# Changing a nanobody against a Planctomycetia thioesterase

The target, a thioesterase from Planctomycetia (possibly one domain of it): MGFEVDAGGIGEARVSLNCGSHLHNPMQRVHGGAIAALADAAMGIAFGRTLLDNEDFSTIEMKVNYLRPVKDGVITAEASVLERGLRIGFVECTIRNAKGKRVATGTCTCTVISN

The starting nanobody binder, numbered sequentially along its chain: QVQLVESGGGLVQAGGSLRLSCAASGSISDNYIVGWYRQAPGKQRELVAAIISNGKTDYADSVKGRFTLSRDNAKNTVYLQMNSLKPEDTAVYYCNVRSGGTYWGQGTQVTVSS

A model of the two together, with the target as the first chain:
Amino acid sequence: MGFEVDAGGIGEARVSLNCGSHLHNPMQRVHGGAIAALADAAMGIAFGRTLLDNEDFSTIEMKVNYLRPVKDGVITAEASVLERGLRIGFVECTIRNAKGKRVATGTCTCTVISN
Amino acid sequence: QVQLVESGGGLVQAGGSLRLSCAASGSISDNYIVGWYRQAPGKQRELVAAIISNGKTDYADSVKGRFTLSRDNAKNTVYLQMNSLKPEDTAVYYCNVRSGGTYWGQGTQVTVSS
């Protein structure tokens, strides 16, 4: 998918995607699935950065709101863990285009798996 | 809503120490992430130190061994002990709490002179 992950702090992630025609739907817009994959990656990395050495996680539920179409250019997801419980976590994400306009938002619920 | 008030910033000579405090008013869940970020002029905000309710800590490489984060849960207060300060540590320091939402303090200036 071509995601670029920046260095991020615990419970945070910034992930970018340079969009081109390979991601287009038939209407020559970036496919909603690619936008959802970016949100999922950013939220998963943010949550993964909260894990102890003996932990893993799974995403139980994810929701994406598509707010603005994307044709091309860089979009950037910024994710932040809002709750890190013993067994359940909650993460939010905002995706912006190069002009800073919000193109999508996401949330997810994660479960912690102890090994 | 959670309101965060930072204190303890100021001017200090290189090699000196400061202790930052961040007092939270309002309800913080048991599932929190709290910590300190800093931003120098013309630079992006960077993580300094954070602690999760599960006990995991994270320190920027540039501050490891010099800065210590601690939390007093009974007082809803987070501390950052900063020792062996360098001019590169000059920045506005922000308290951050994630507990059902994301909350930021207004920042406290730390200036380290040579």

All structures and binding effects described here were computed, not observed in experiments.

## Step 1: S99R

With S99R in CDR3, binding was expected to decrease relative to the baseline, the starting design. Arginine kept serine's backbone-to-backbone hydrogen bond with target L82 but added no contact. In CDR1, binder S29 lost its hydrogen bond to target E83, and binder N31 stopped packing against target E83 and R84. The long side chain may have unsettled that neighbouring loop.

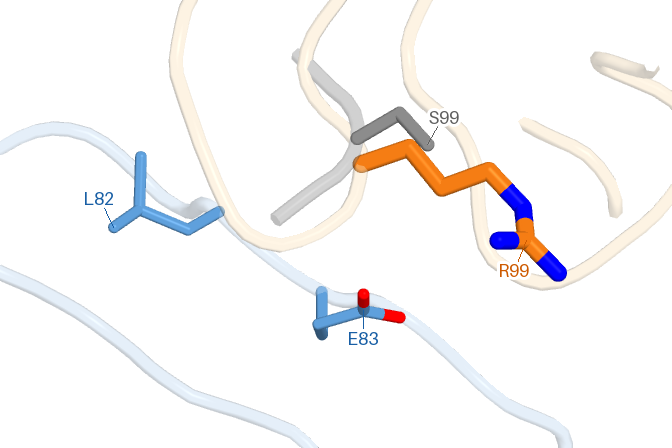
Binder change S99R beside target L82 and E83, with the old side chain gray, the new one orange and target residues blue. In every panel, a dashed line is a polar contact in that particular model; the text goes by what most predictions agree on, which may be fewer bonds.

## Step 2: N31K, K56Y and T102M

Under N31K, K56Y and T102M, the predicted interaction was strongly disfavoured, and no reliable pose emerged. Binder N31 had lain against target E83, R84 and G85. K56 in CDR2 had packed against target I10, T50 and L52 and hydrogen-bonded to the backbone of target R49 and L51, while binder T102 only grazed the surface. Tyrosine could hardly have matched lysine's ability to reach several carbonyls, but no change was tested separately.

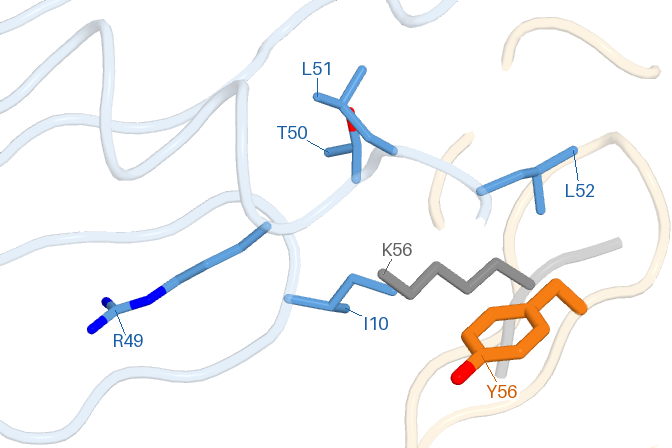
K56Y near target I10 and R49 to L52, with the variant overlaid on the earlier pose.

## Step 3: D58M

D58M in CDR2 was computed to be strongly affinity-reducing. Aspartate had both packed against target I10 and hydrogen-bonded to its backbone. Methionine packed against target G9 and I10, and binder A50 also met I10, but the hydrogen bond disappeared. Extra nonpolar contact apparently could not replace a good acceptor facing this loop.

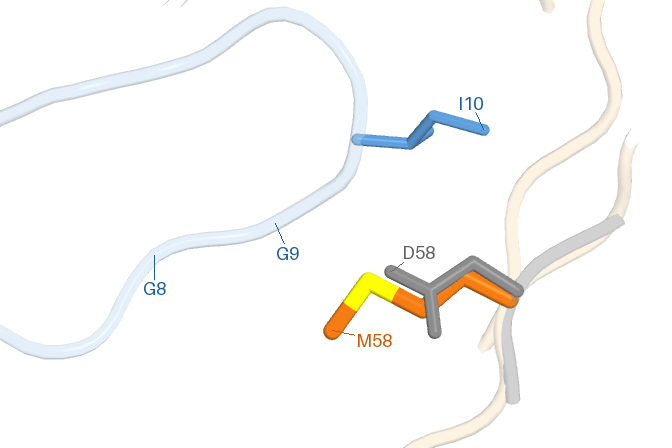
D58M beside target G8, G9 and I10.

## Step 4: D58E

The D58E variant showed essentially unchanged predicted binding and was not adopted. Glutamate preserved both the hydrogen bond and the packing with target I10, although binder I33 lost contact with target R84. Together with step 3, this suggested that the carboxylate at position 58 mattered more than the exact length of the side chain carrying it.

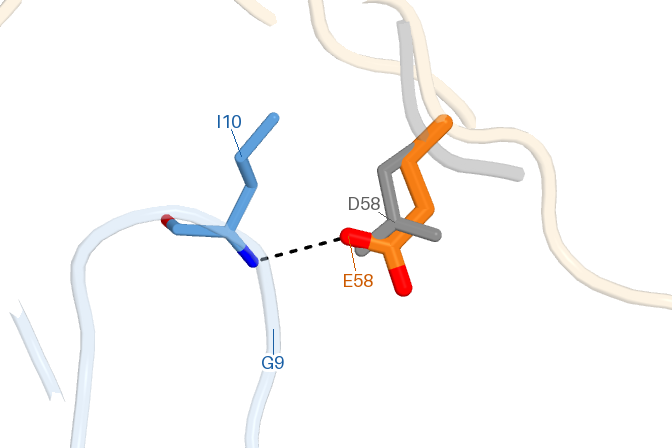
D58E beside target G9 and I10.

## Step 5: G101N

Once G101N was introduced into CDR3, binding was expected to stay about level with the baseline. Glycine and asparagine alike only brushed target L82. The position seemed to have room for a small polar side chain but offered it no partner, and glycine was retained.

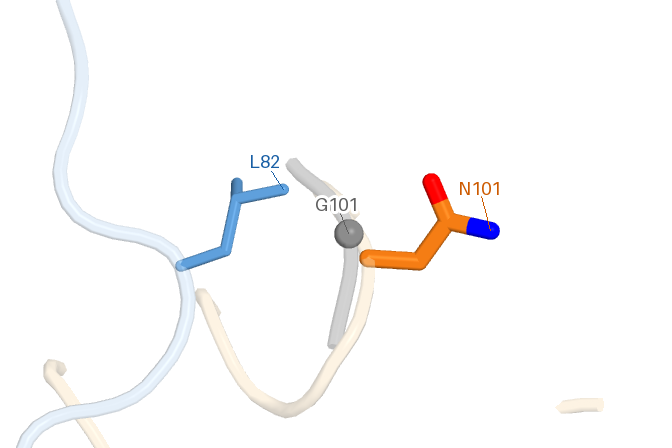
G101N near target L82.

## Step 6: G100D

Under G100D, the modelled interaction was heavily disfavoured, with no dependable placement of the binder. The backbone of this CDR3 glycine had hydrogen-bonded to the backbone of target L82 and to target E83. Adding a side chain may have crowded this close approach or hindered a turn that glycine makes easily. An acid next to target E83 could also have been repelled.

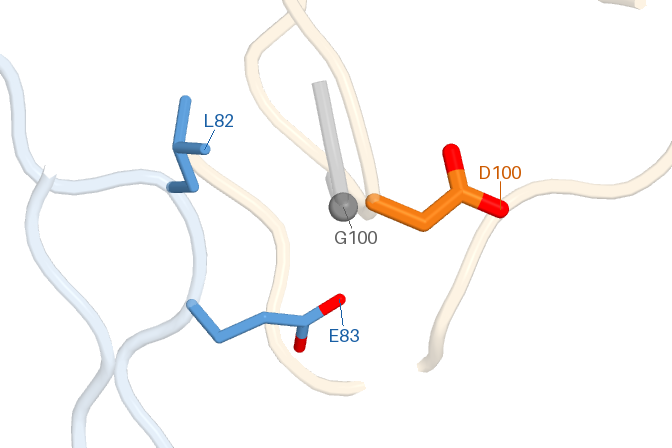
G100D beside target L82 and E83.

## Step 7: R98S

The prediction marked R98S in CDR3 as severely affinity-reducing, and the complex could not be modelled with confidence. Arginine had formed a salt bridge with target E12 and hydrogen bonds to target S80 and the backbone of target I10 and G11. Its long, positive side chain thus bridged a loop and two strands. Serine had neither the reach nor the charge, which probably explained the loss.

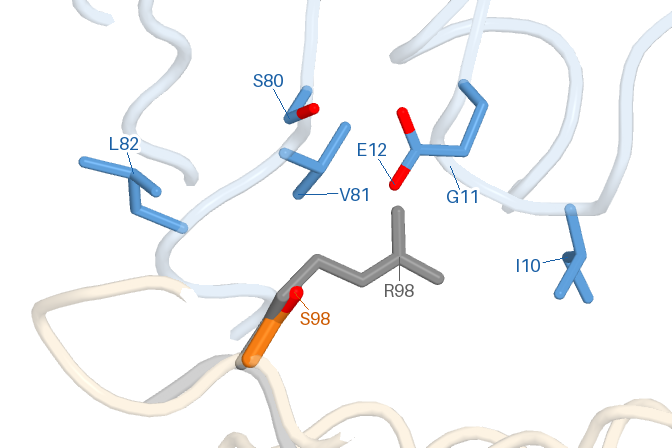
R98S with target I10 to E12 and S80 to L82.

## Step 8: N31S, T57F and S99G

The variant combining N31S, T57F and S99G showed much poorer predicted binding and had no well-defined pose. Binder N31 had hydrogen-bonded to target E83 and the R84 backbone, S99 had paired with the target L82 backbone, and T57 had scarcely reached target I10. A shorter residue at 31, a bulky ring at 57 or a more flexible CDR3 could each have contributed.

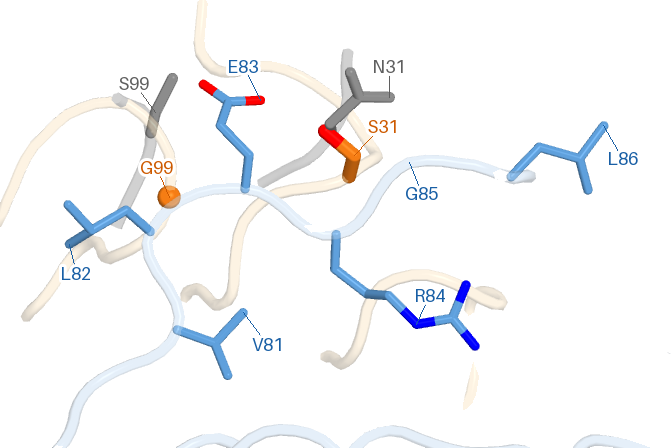
N31S and S99G along target V81 to L86, with the variant overlaid on the earlier pose.

## Step 9: N54Y

With N54Y in CDR2, binding was expected to fall below the baseline. Asparagine had hydrogen-bonded to the backbone of target T50 and packed against target L52. Tyrosine gave up that bond, packed against target L52, R84 and L86, and hydrogen-bonded to R84. Binder A50 gained contact with target I10, while binder S53 lost its bond to the target R84 backbone. The contacts did not clearly explain the decline, though the rigid ring may have fitted awkwardly.

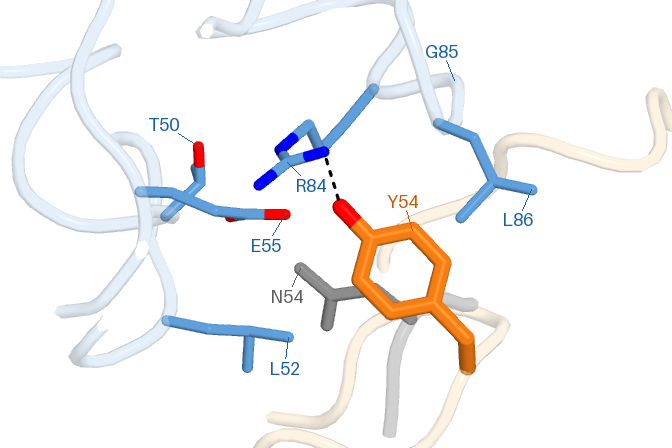
N54Y among target T50, L52, E55 and R84 to L86.

## Step 10: N54Q

Under N54Q, the predicted interaction was favoured, and this variant became the baseline. Glutamine traded asparagine's contacts with target T50 and L52 for packing against target R84 and a hydrogen bond to its backbone. Binder I52 meanwhile stopped packing against R84. One extra methylene seemingly let the amide reach the target's main chain there without the bulk of tyrosine.

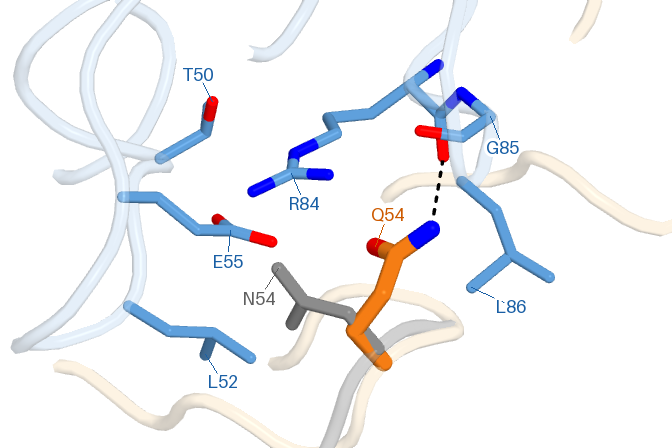
N54Q among target T50, L52, E55 and R84 to L86.

## Step 11: S29V, N31L and T102S

Together, S29V, N31L and T102S were computed to be affinity-enhancing, and all three joined Q54 in the baseline. Binder S29 had hydrogen-bonded to target E83, and N31 had lain along target E83 to G85. Neither V29 nor L31 made a lasting contact, and S102 merely skimmed target L82. Instead, the unchanged binder Y32 now packed against target E83, R84 and G85.

Elsewhere, binder S53 and R98 lost bonds to the backbone of target R84 and I10, respectively, and binder K56 left target L52. The gain may have come from CDR1 rearranging to present its aromatic ring, but it could not be credited to any one change.

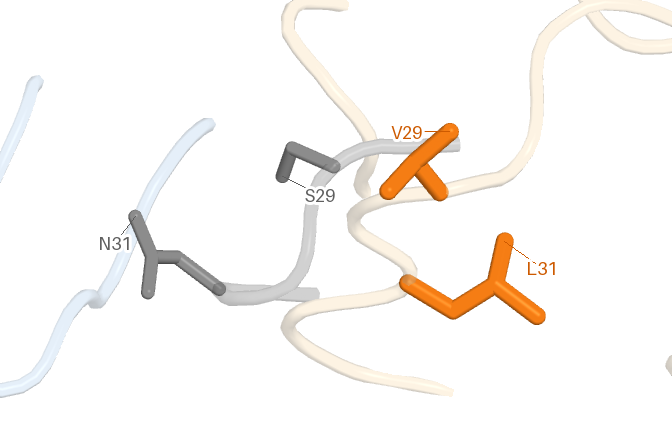
N31L and S29V, with the earlier binder overlaid on the variant's pose and no target residue close enough to draw.

## Step 12: I52L, D58F and S102T

The variant with I52L, D58F and S102T showed far poorer predicted binding, without a trustworthy pose. Binder I52 had packed against target I10 and T50, and leucine altered that shape. Phenylalanine removed the acceptor for the target I10 backbone, while S102T restored the original residue at a marginal contact. Step 3 made D58F a plausible cause, although it was not isolated.

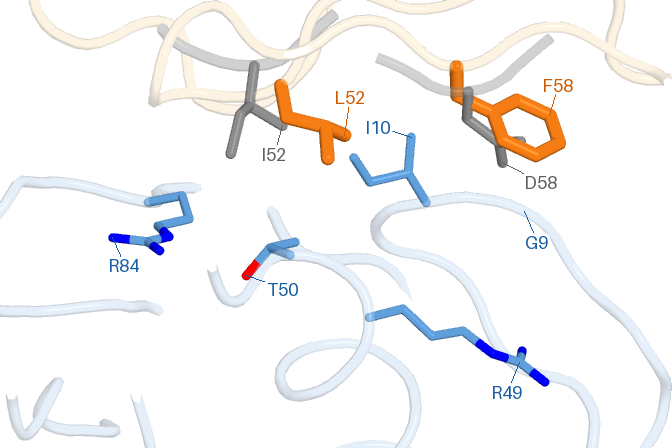
D58F and I52L near target G9, I10, R49, T50 and R84, with the variant overlaid on the earlier pose.

## Step 13: Y32L, I52V and G100A

Once Y32L, I52V and G100A were combined, binding was expected to drop sharply, and the binder found no convincing position. The changes removed the ring lying on target E83 to G85, shortened the side chain against target I10 and T50, and added a methyl where CDR3 met target L82. Any of these could have spoiled the fit.

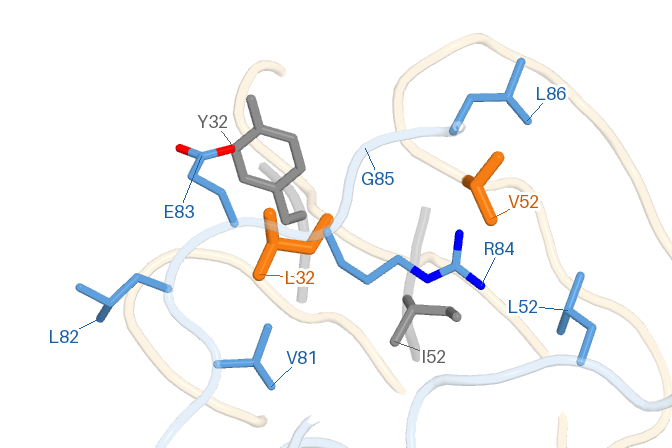
Y32L and I52V with target L52 and V81 to L86.

## Step 14: I33E, S53K and S102N

Under I33E, S53K and S102N, the computed interaction was greatly disfavoured and its geometry uncertain. Binder I33 had packed against target V81, whereas S53 and S102 had only glanced off target R84 and L82. Glutamate brought a charge to a hydrophobic contact, and lysine brought a like charge near target R84. Both were possible liabilities, but their effects could not be separated.

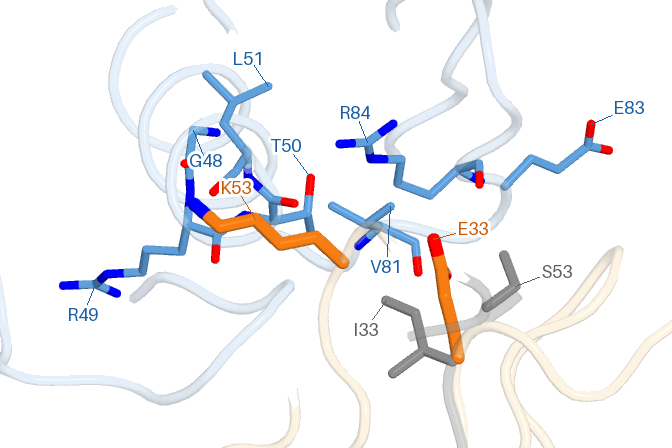
I33E and S53K near target G48 to L51, V81, E83 and R84, with the variant overlaid on the earlier pose.

## Step 15: Y32F, I52P and G100Y

The combination of Y32F, I52P and G100Y was predicted to be strongly affinity-reducing, and it yielded no credible complex. Phenylalanine retained a ring at the position that had covered target E83 to G85. The other changes were more drastic: proline could have distorted CDR2 beside target I10 and T50, and tyrosine could have obstructed backbone pairing with target L82. Which mattered most remained unresolved.

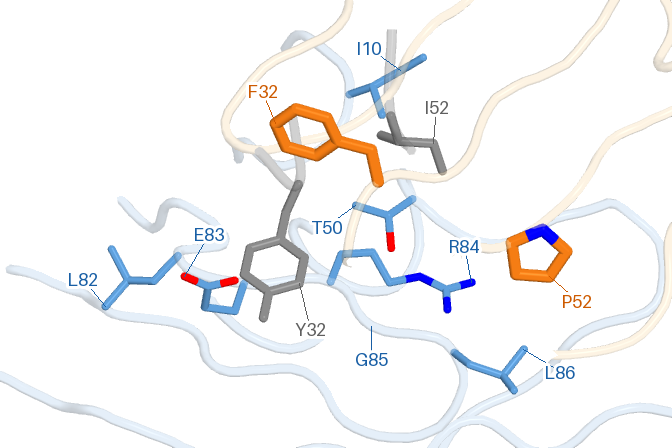
Y32F and I52P with target I10, T50 and L82 to L86.

## Step 16: S102P

The S102P variant showed much weaker predicted binding, and its pose could not be established. Serine had made only faint contact with target L82, so lost contacts did not explain the result. Proline restricts the backbone and lacks an amide hydrogen, and it may have deformed the CDR3 loop that presented binder R98 and G100.

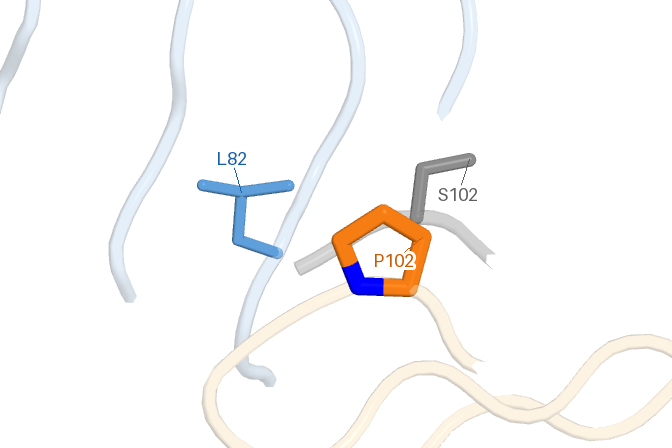
S102P near target L82.

## What the predictions favoured

The best design came from step 11 and carried S29V, N31L, N54Q and T102S. It was predicted to bind better than the starting design, with moderate confidence in its interface.

Its sequence: QVQLVESGGGLVQAGGSLRLSCAASGSIVDLYIVGWYRQAPGKQRELVAAIISQGKTDYADSVKGRFTLSRDNAKNTVYLQMNSLKPEDTAVYYCNVRSGGSYWGQGTQVTVSS

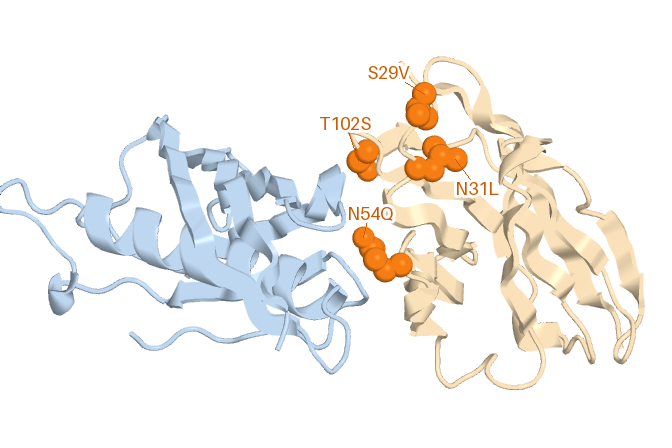
The whole final complex, with the target pale blue, the binder pale orange and side chains that differ from the start shown as orange spheres.

The predictions favoured a binder that met the target's exposed backbone with well-placed polar groups. Binder position 98 called for a long, positive side chain: arginine paired with target E12 and, in the final model, bonded to the backbone of target G11 and V81. Position 58 suited either acid facing target I10, and position 100 suited glycine against target L82. At position 54, a flexible glutamine reached the backbone of target R84 and G85. Binder K56 bonded to that of target R49 and L51, and framework Y37 to the target's E12, though neither was changed alone.

Packing surrounded these bonds, with binder Y32 on target E83 to G85, I33 on target V81, I52 on target I10 and T50, and framework L47 on target G9. These side chains were inferred to be useful from their contacts and, for Y32, I33 and I52, from combined changes.

Single changes argued against shortening binder R98 or placing methionine at 58, tyrosine at 54, arginine at 99, aspartate at 100 or proline at 102. Added bulk or hydrophobic contact did not in itself improve predicted binding.